A phenylalanine sits in a hydrophobic loop of this target, a DUF4274 domain-containing protein from Gammaproteobacteria, with acidic residues on either side.

Target sequence: MAKRLSKEEKYRASVCFECGCIPTKKKLEEILIEKGEELETLKYVTDQFGIEVGEAITVEGLASKEEIHYAAANYNWDDGDFDVLNAFLDHPKCDAGTANMLYWKGSGFHAAKFSSSKQEKHFYEKLLSKFKERGFATYQIAFDPYDELFVPSLDECLEQGYEIPGYLFCQYSTMKVDTD

The starting minibinder, 63 residues long: MENFPLDQEVKRLMQKLKKLLKIARRNGIDSDELGEAFMEVLEPFLEKHGFDPEEVREFLFRR

The two are predicted to dock like this:
């Protein structure tokens, strides 16, 4: 059973500008300074929903674990913006299921062995340490990588030498978030 | 940027295509028709490189 987000929650979790995904507060401030004015798309959408621009359209402004999960599910992995990914992980309401999803969607199993990016390695090291320390706010969103994604099989992991901690295969609850 | 094995690059591509199908469905576009178009283009490539096209089809069309 999947929890549906309201229209307001979906708006906050899916709004983007020039970066292909929801911005961090810092990035939004940089864009607004560079442009000097409000964006036409933001004005149009906020008028349609009566929603205040600003905190409602940044990662830091997301109000619930469900909004965070929804926004993270829509993150564009081609961008390589680890500031956004760290903002998800550092959000006070980030759920363990959301972090699990980010690990698998970002191919964290590959990064641990082969990435030359310090930013990428740092992100996954922090993510894994939060699991080890039980440092997430909640453990309530279910994510199954073999149901949701097209990930390496266990045999492929052995062949490639991917070492995936067992807790990334676990379901912490049965509640899914509808990311459509 | 990453040196993924070919099999993993193909799986990553399939995940991107599924995201496009999700976006299409969200916007009222016939995602089944789009998914079939993806499969028509991809099927010869998948078979050539040892992927099971039916496994890929099931992944792409699974909600």
């Amino acid at each position: 059973m999947a929890k549906r987000l309201s229209k307001e929650e979906k708006y906050r979790a899916s709004v983007c500008f020039e970066c292909g995904c929801i911005p961090t507060k810092k990035k939004l401030e940089e864009i607004l300074i560079e442009k000097g004015e409000e964006l036409e798309t933001l004005k149009y959408v906020t008028d349609q929903f009566g929603i205040e621009v600003g905190e409602a359209i940044t990662v830091e402004g997301l109000a619930s674990k469900e909004e965070i999960h929804y926004a993270a599910a829509n993150y564009n992995w081609d961008d390589g913006d680890f500031d956004v990914l760290n903002a998800f992980l550092d959000h006070p309401k980030c759920d363990a299921g959301t972090a699990n999803m980010l690990y698998w969607k970002g191919s964290g199993f590959h990064a641990a062995k082969f990435s030359s990016s310090k930013q990428e390695k740092h992100f996954y090291e922090k993510l894994l340490s939060k699991f080890k320390e039980r440092g997430f706010a909640t453990y309530q969103i279910a994510f199954d990588p073999y149901d949701e994604l097209f990930v390496p099989s266990l045999d492929e992991c052995l062949e490639q030498g991917y070492e995936i901690p067992g807790y990334l295969f676990c379901q912490y609850s049965t509640m899914k978030v509808d990311t459509d | 940027m990453e040196n993924f094995p070919l099999d993993q690059e193909v799986k990553r591509l399939m995940q991107k295509l599924k995201k496009l199908l999700k976006i299409a469905r969200r916007n009222g576009i016939d995602s089944d028709e789009l998914g079939e178009a993806f499969m028509e283009v991809l099927e010869p490539f998948l078979e050539k490189h040892g992927f099971d096209p039916e496994e890929v089809r099931e992944f792409l069309f699974r909600r």

Every structure and binding outcome here was predicted by computation, and none was measured. Substitutions were always in the binder, and each design was built from and compared with the running best.

## Positions 56, 59 and 62

V to F at position 56, F to V at 59 and R to N at 62 were together computed to be unfavorable. They lay in helix 3 and the following loop. Neither this design nor the start docked convincingly, so contacts offered no explanation.

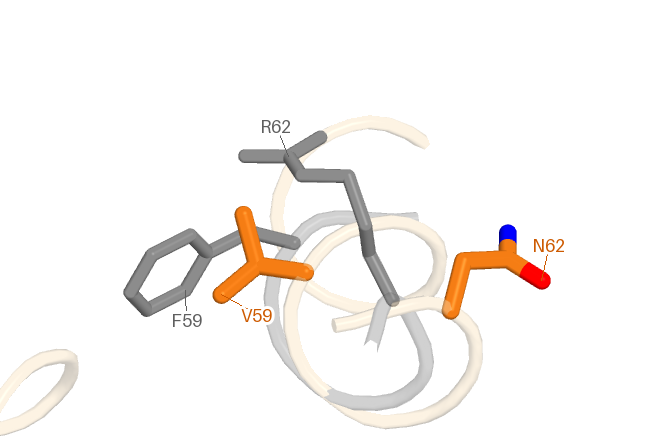
F to V at 59 and R to N at 62, with old side chains gray, new ones orange and target residues, where near enough to appear, blue. Only one of the repeated predictions is pictured each time, with dashes for its possible hydrogen bonds; the description keeps to bonds found in a majority of the models.

## Positions 3, 4 and 26

N to D at position 3, F to M at 4 and R to E at 26 gave an unfavorable computed result. These changes to the opening loop and helix 1 again left no reliable pose to interpret.

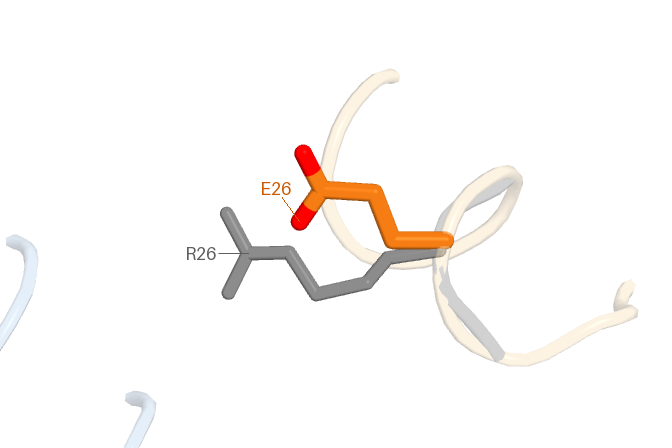
R to E at 26, with the old binder overlaid on the new pose.

## Positions 8, 11 and 19

Q to I at position 8, K to Y at 11 and K to L at 19 were computed to be strongly favorable. Helix 1 now docked. Binder I8 lay against target S107, F109 and H110, and binder L19 against target N74 and N76. Binder Y11 covered target F150, V151 and P152 and hydrogen-bonded to E156.

Replacing flexible polar side chains probably created a face that could be buried, though no single substitution could be credited. This became the running best.

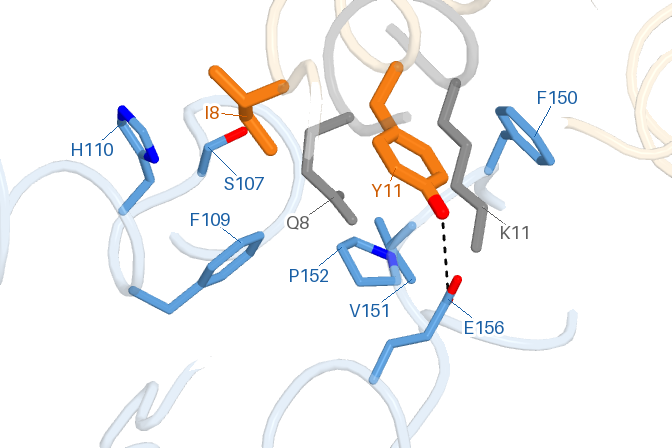
K to Y at 11 and Q to I at 8, with target F109, H110, F150 and E156.

## Positions 22, 25 and 56

K to S at position 22, R to E at 25 and V to S at 56 were computed to be strongly unfavorable. Binder K22 had hydrogen-bonded to target N74 and the T179 backbone, binder R25 had paired with target D180, and binder V56 had touched target F150. No reliable pose remained, possibly in part because a salt bridge gave way to like charges.

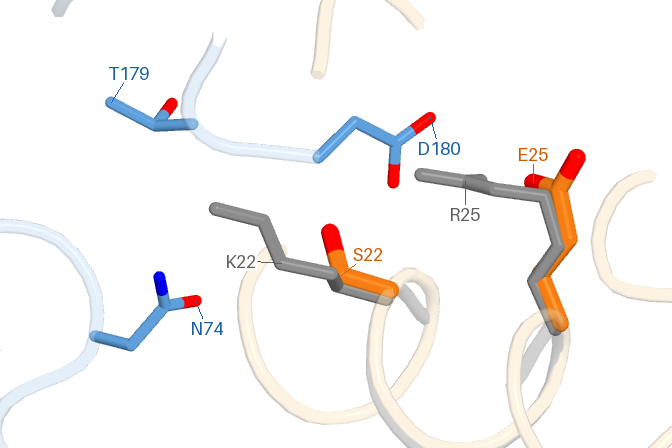
K to S at 22 and R to E at 25 on the earlier pose, with target N74, T179 and D180.

## Positions 18, 26 and 27

Combining K to R at position 18, R to Q at 26 and N to R at 27 was computed to be unfavorable. Binder R18 gained a hydrogen bond to the target E148 backbone, while binder R27 made only glancing contact. At 26, glutamine lost arginine's hydrogen bonds to target N74 and T179 and most of its contact with F17, which may have outweighed the gain.

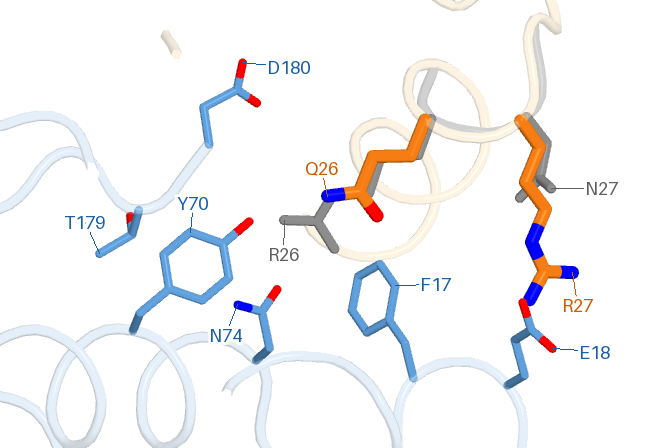
R to Q at 26 and N to R at 27, with target F17, E18, Y70 and N74.

## Position 59

F to H at position 59 was computed to be unfavorable. Both rings reached from helix 3 to target L149 and F150, and histidine even added a hydrogen bond to the L149 backbone. Burying a more polar ring against this greasy patch probably cost more than the bond returned.

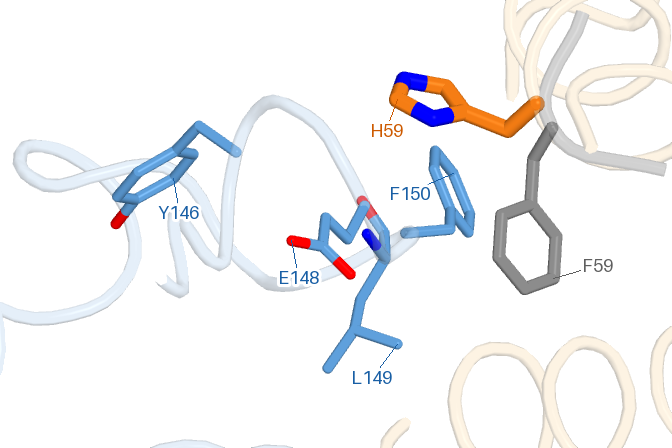
F to H at 59, with target L149 and F150.

## Positions 8, 11 and 16

For I to L at position 8, Y to E at 11 and K to E at 16, the computed effect was strongly unfavorable. The binder no longer docked reliably. Likely causes were losing the ring that covered target F150 through P152, and reversing the charge that had paired with target D78.

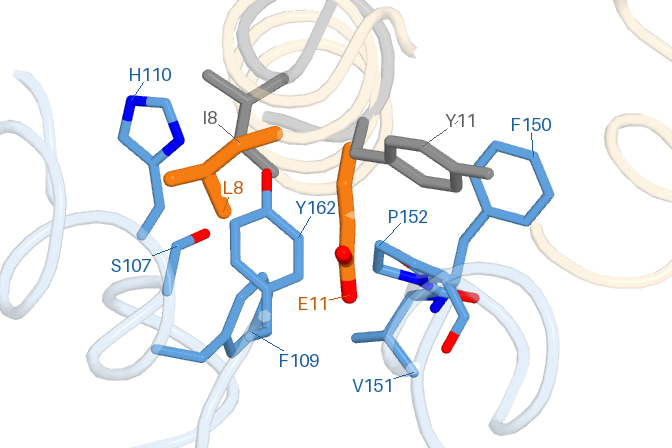
Y to E at 11 and I to L at 8 on the earlier pose, with target F109, F150 and P152.

## Positions 5, 14 and 21

P to E at position 5, M to I at 14 and L to V at 21 were computed to be roughly neutral and were not kept. Binder E5 met target H110, isoleucine preserved methionine's hydrophobic contact with target F150, and position 21 had no consistent partner either way.

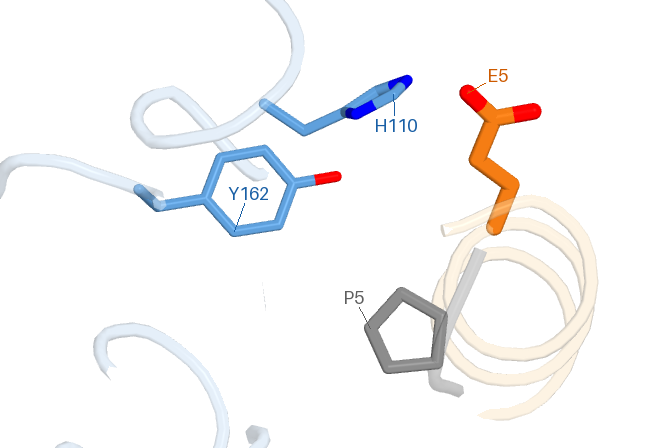
P to E at 5, overlaid on the new pose, with target H110 and Y162.

## Position 23

I to R at position 23 made little computed difference, leaving the running best unchanged. Isoleucine had no consistent partner and arginine only grazed target F17 and E18, suggesting a position on the rim.

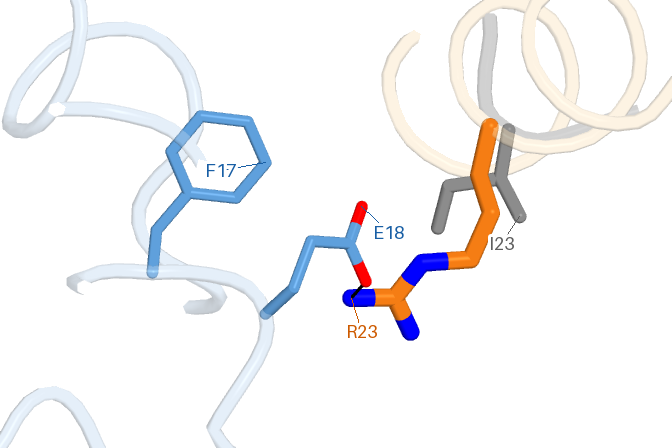
I to R at 23, with target F17 and E18.

## Positions 11, 14 and 18

Y to S at position 11, M to Q at 14 and K to L at 18 were computed to be strongly unfavorable. Binder Y11 and M14 had both rested on target F150, whereas binder K18 had only brushed target E148. The pose became uncertain, plausibly because serine and glutamine offered little hydrophobic cover for that ring.

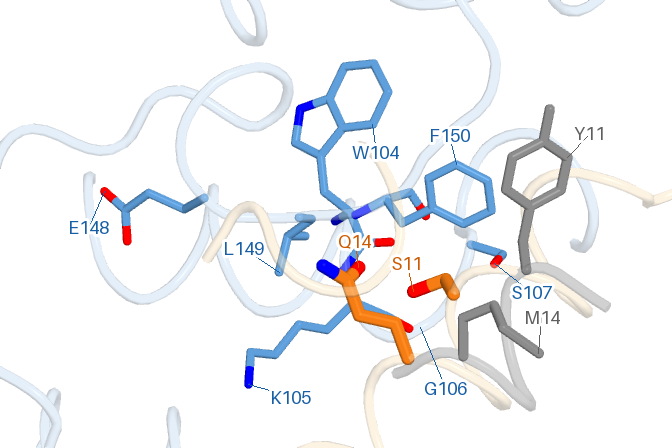
Y to S at 11 and M to Q at 14 on the earlier pose, with target L149 and F150.

## Position 19

L to H at position 19 had an unfavorable computed effect. Leucine had touched target N74 and N76, while histidine kept only N74, and binder R26 lost its packing against target F17. The flat, polar ring may have fitted less well, even beside polar partners.

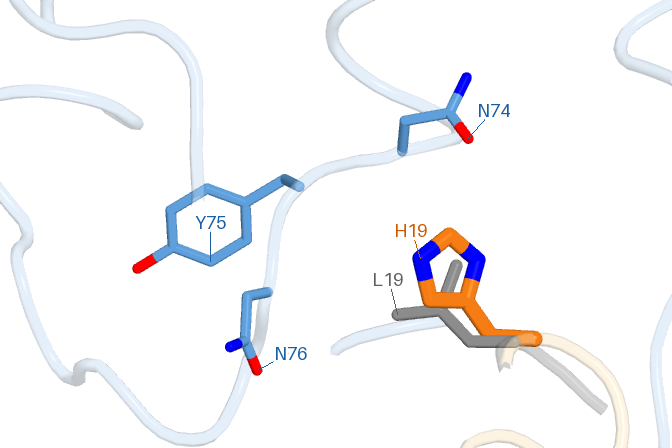
L to H at 19, with target N74, Y75 and N76.

## Position 22

K to M at position 22 was computed to be strongly unfavorable. Methionine has similar reach but lacks the amino group that had bonded to target N74 and the T179 backbone. This change alone removed the reliable pose, suggesting that lysine's charged tip mattered.

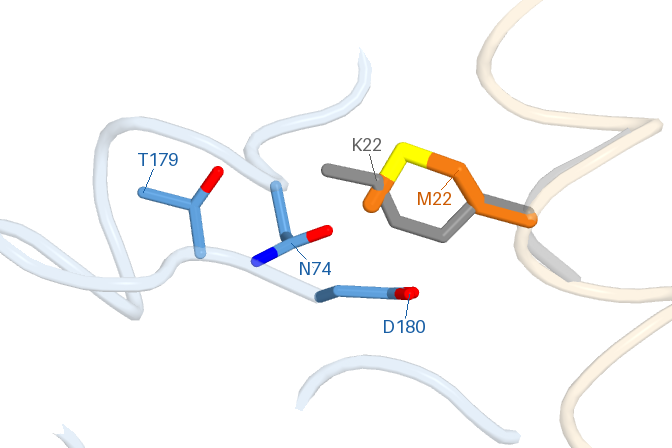
K to M at 22 on the earlier pose, with target N74, T179 and D180.

## Position 15

Q to N at position 15 was computed to be strongly favorable. Glutamine had only skimmed target L149 and F150. Asparagine, one methylene shorter, settled against both and hydrogen-bonded to the F150 backbone.

The pose shifted too: binder F4 gained target S107, H110 and A111, while binder L6 left target P152 and Q160. The shorter side chain may have let helix 1 seat better. This became the running best.

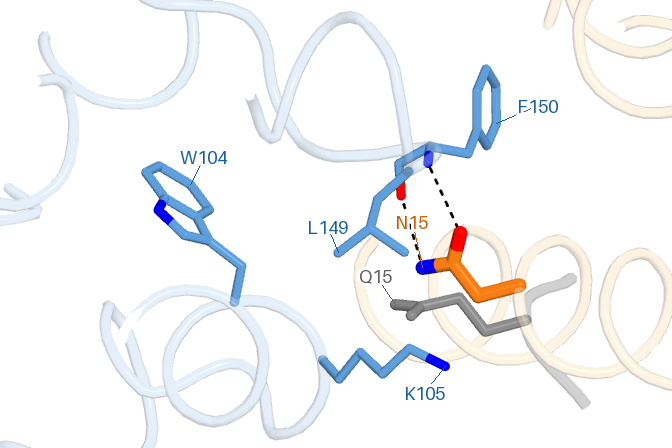
Q to N at 15, with target W104, K105, L149 and F150.

## Positions 5, 15 and 56

Together, P to Y at position 5, N to W at 15 and V to S at 56 were computed to be strongly unfavorable. No dependable pose survived. Tryptophan was probably too bulky for asparagine's place, but the side chains that had touched target H110 from position 5 and F150 from position 56 changed as well.

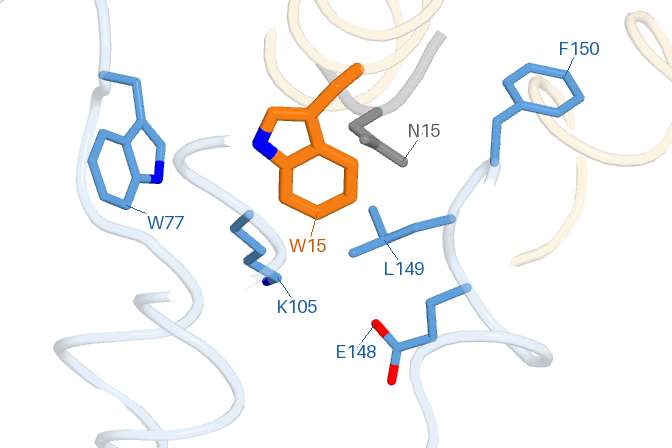
N to W at 15, with target W77, L149 and F150.

## Positions 7, 8 and 15

D to E at position 7, I to K at 8 and N to Q at 15 produced a strongly unfavorable computed result. That came despite binder E7 hydrogen-bonding to target Q160 and Y162, and binder K8 forming a salt bridge with target E120. Binder Q15 kept the backbone bond to target F150 but no longer packed against that residue, and binder F4 lost its contacts. The extra polar interactions apparently did not compensate.

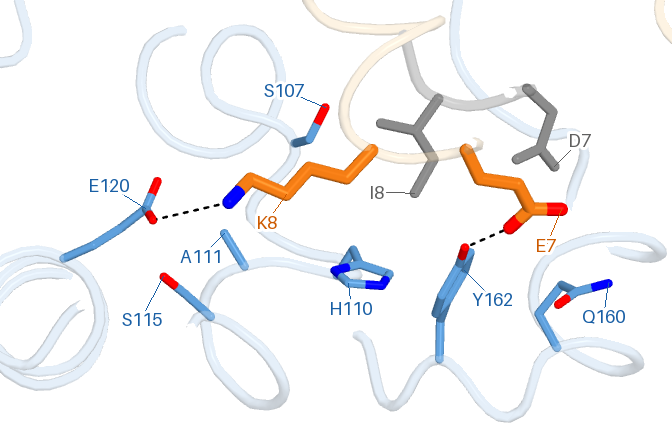
I to K at 8 and D to E at 7, with target H110, E120, Q160 and Y162.

## Position 2

E to Q at position 2 was computed to be about neutral and was not carried forward. This loop position lost a hydrogen bond to target S116, which seemingly had contributed little.

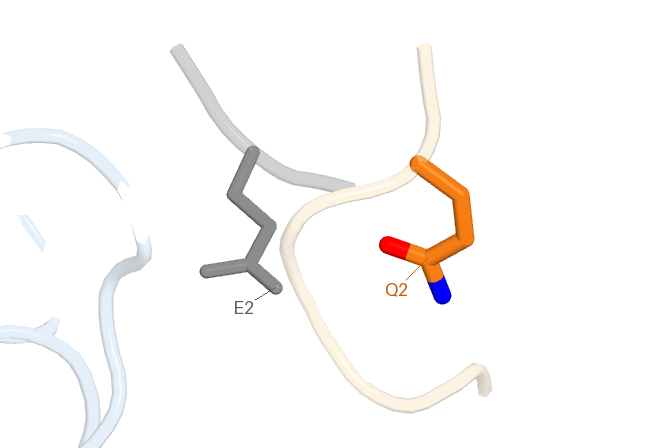
E to Q at 2, with the old binder overlaid on the new pose.

## Positions 2, 8 and 62

E to S at position 2, I to L at 8 and R to N at 62 left the computed outcome essentially unchanged, and none was kept. Leucine retained target F109 and H110 and added S107 and P152. Hydrogen bonds from the binder's ends to target S116 and D147 disappeared without an evident net cost.

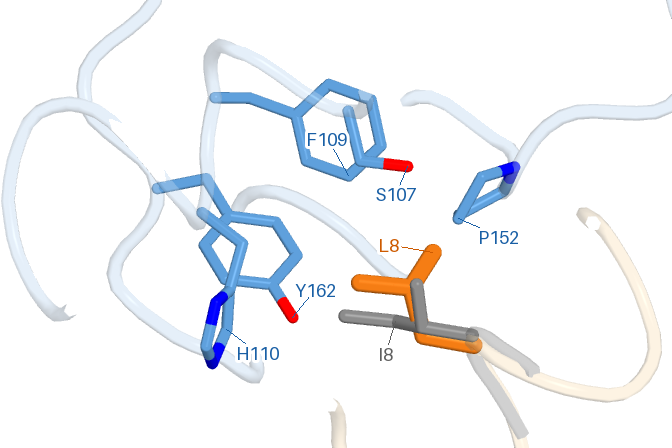
I to L at 8, with target S107, F109, H110 and P152.

## Position 26

R to S at position 26 was computed to be strongly unfavorable. In the shifted pose, arginine had lain against target Y70 and hydrogen-bonded to it. Serine, presumably too short, found no lasting partner. Distant binder F4 also lost its contacts, hinting that the arginine helped position the whole helix.

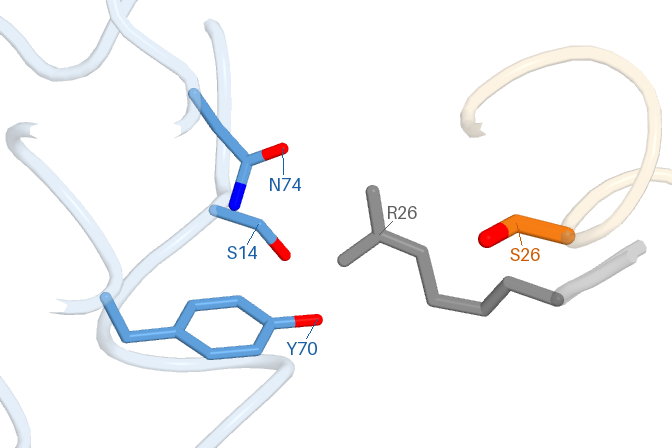
R to S at 26, with target S14, Y70 and N74.

## What the predictions favored

The best design carried Q to I at position 8, K to Y at 11, Q to N at 15 and K to L at 19. It was computed to be far more favorable than the start, with a confidently predicted interface.

Final sequence: MENFPLDIEVYRLMNKLKLLLKIARRNGIDSDELGEAFMEVLEPFLEKHGFDPEEVREFLFRR

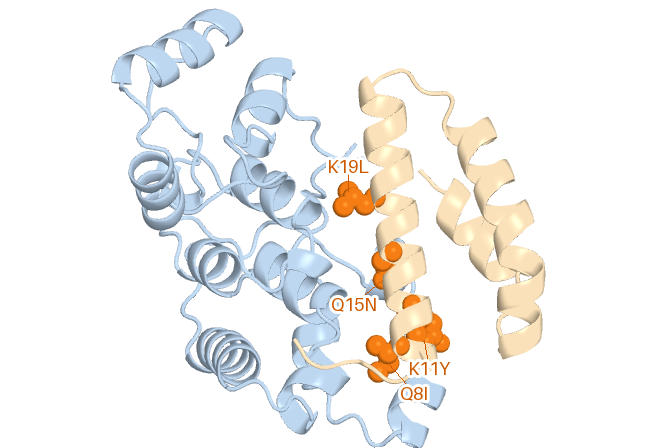
The final complex, with the target pale blue, the binder pale orange and side chains that differ from the start as orange spheres.

The predictions favored surrounding target F150 with aromatic and hydrophobic side chains, here binder Y11, M14, F51, V56 and F59, plus a compact asparagine at 15 reaching its backbone. They also favored aliphatic residues along helix 1: isoleucine or leucine at 8 against target F109 and H110, and leucine at 19 against target N74.

Long basic side chains completed the modelled interface. Binder K22 and R26 bonded to target T179 and Y70, while binder K16 and R25 paired with target D78 and D180. Single substitutions supported the choices at 15, 19, 22, 26 and 59; the others rested on contacts or combined changes.

Binder positions 2 and 23 tolerated the changes tried. The predictions argued against replacing the hydrophobic contacts around target F150 with polar ones, enlarging binder position 15, and removing or reversing the binder's contacting positive charges on helix 1.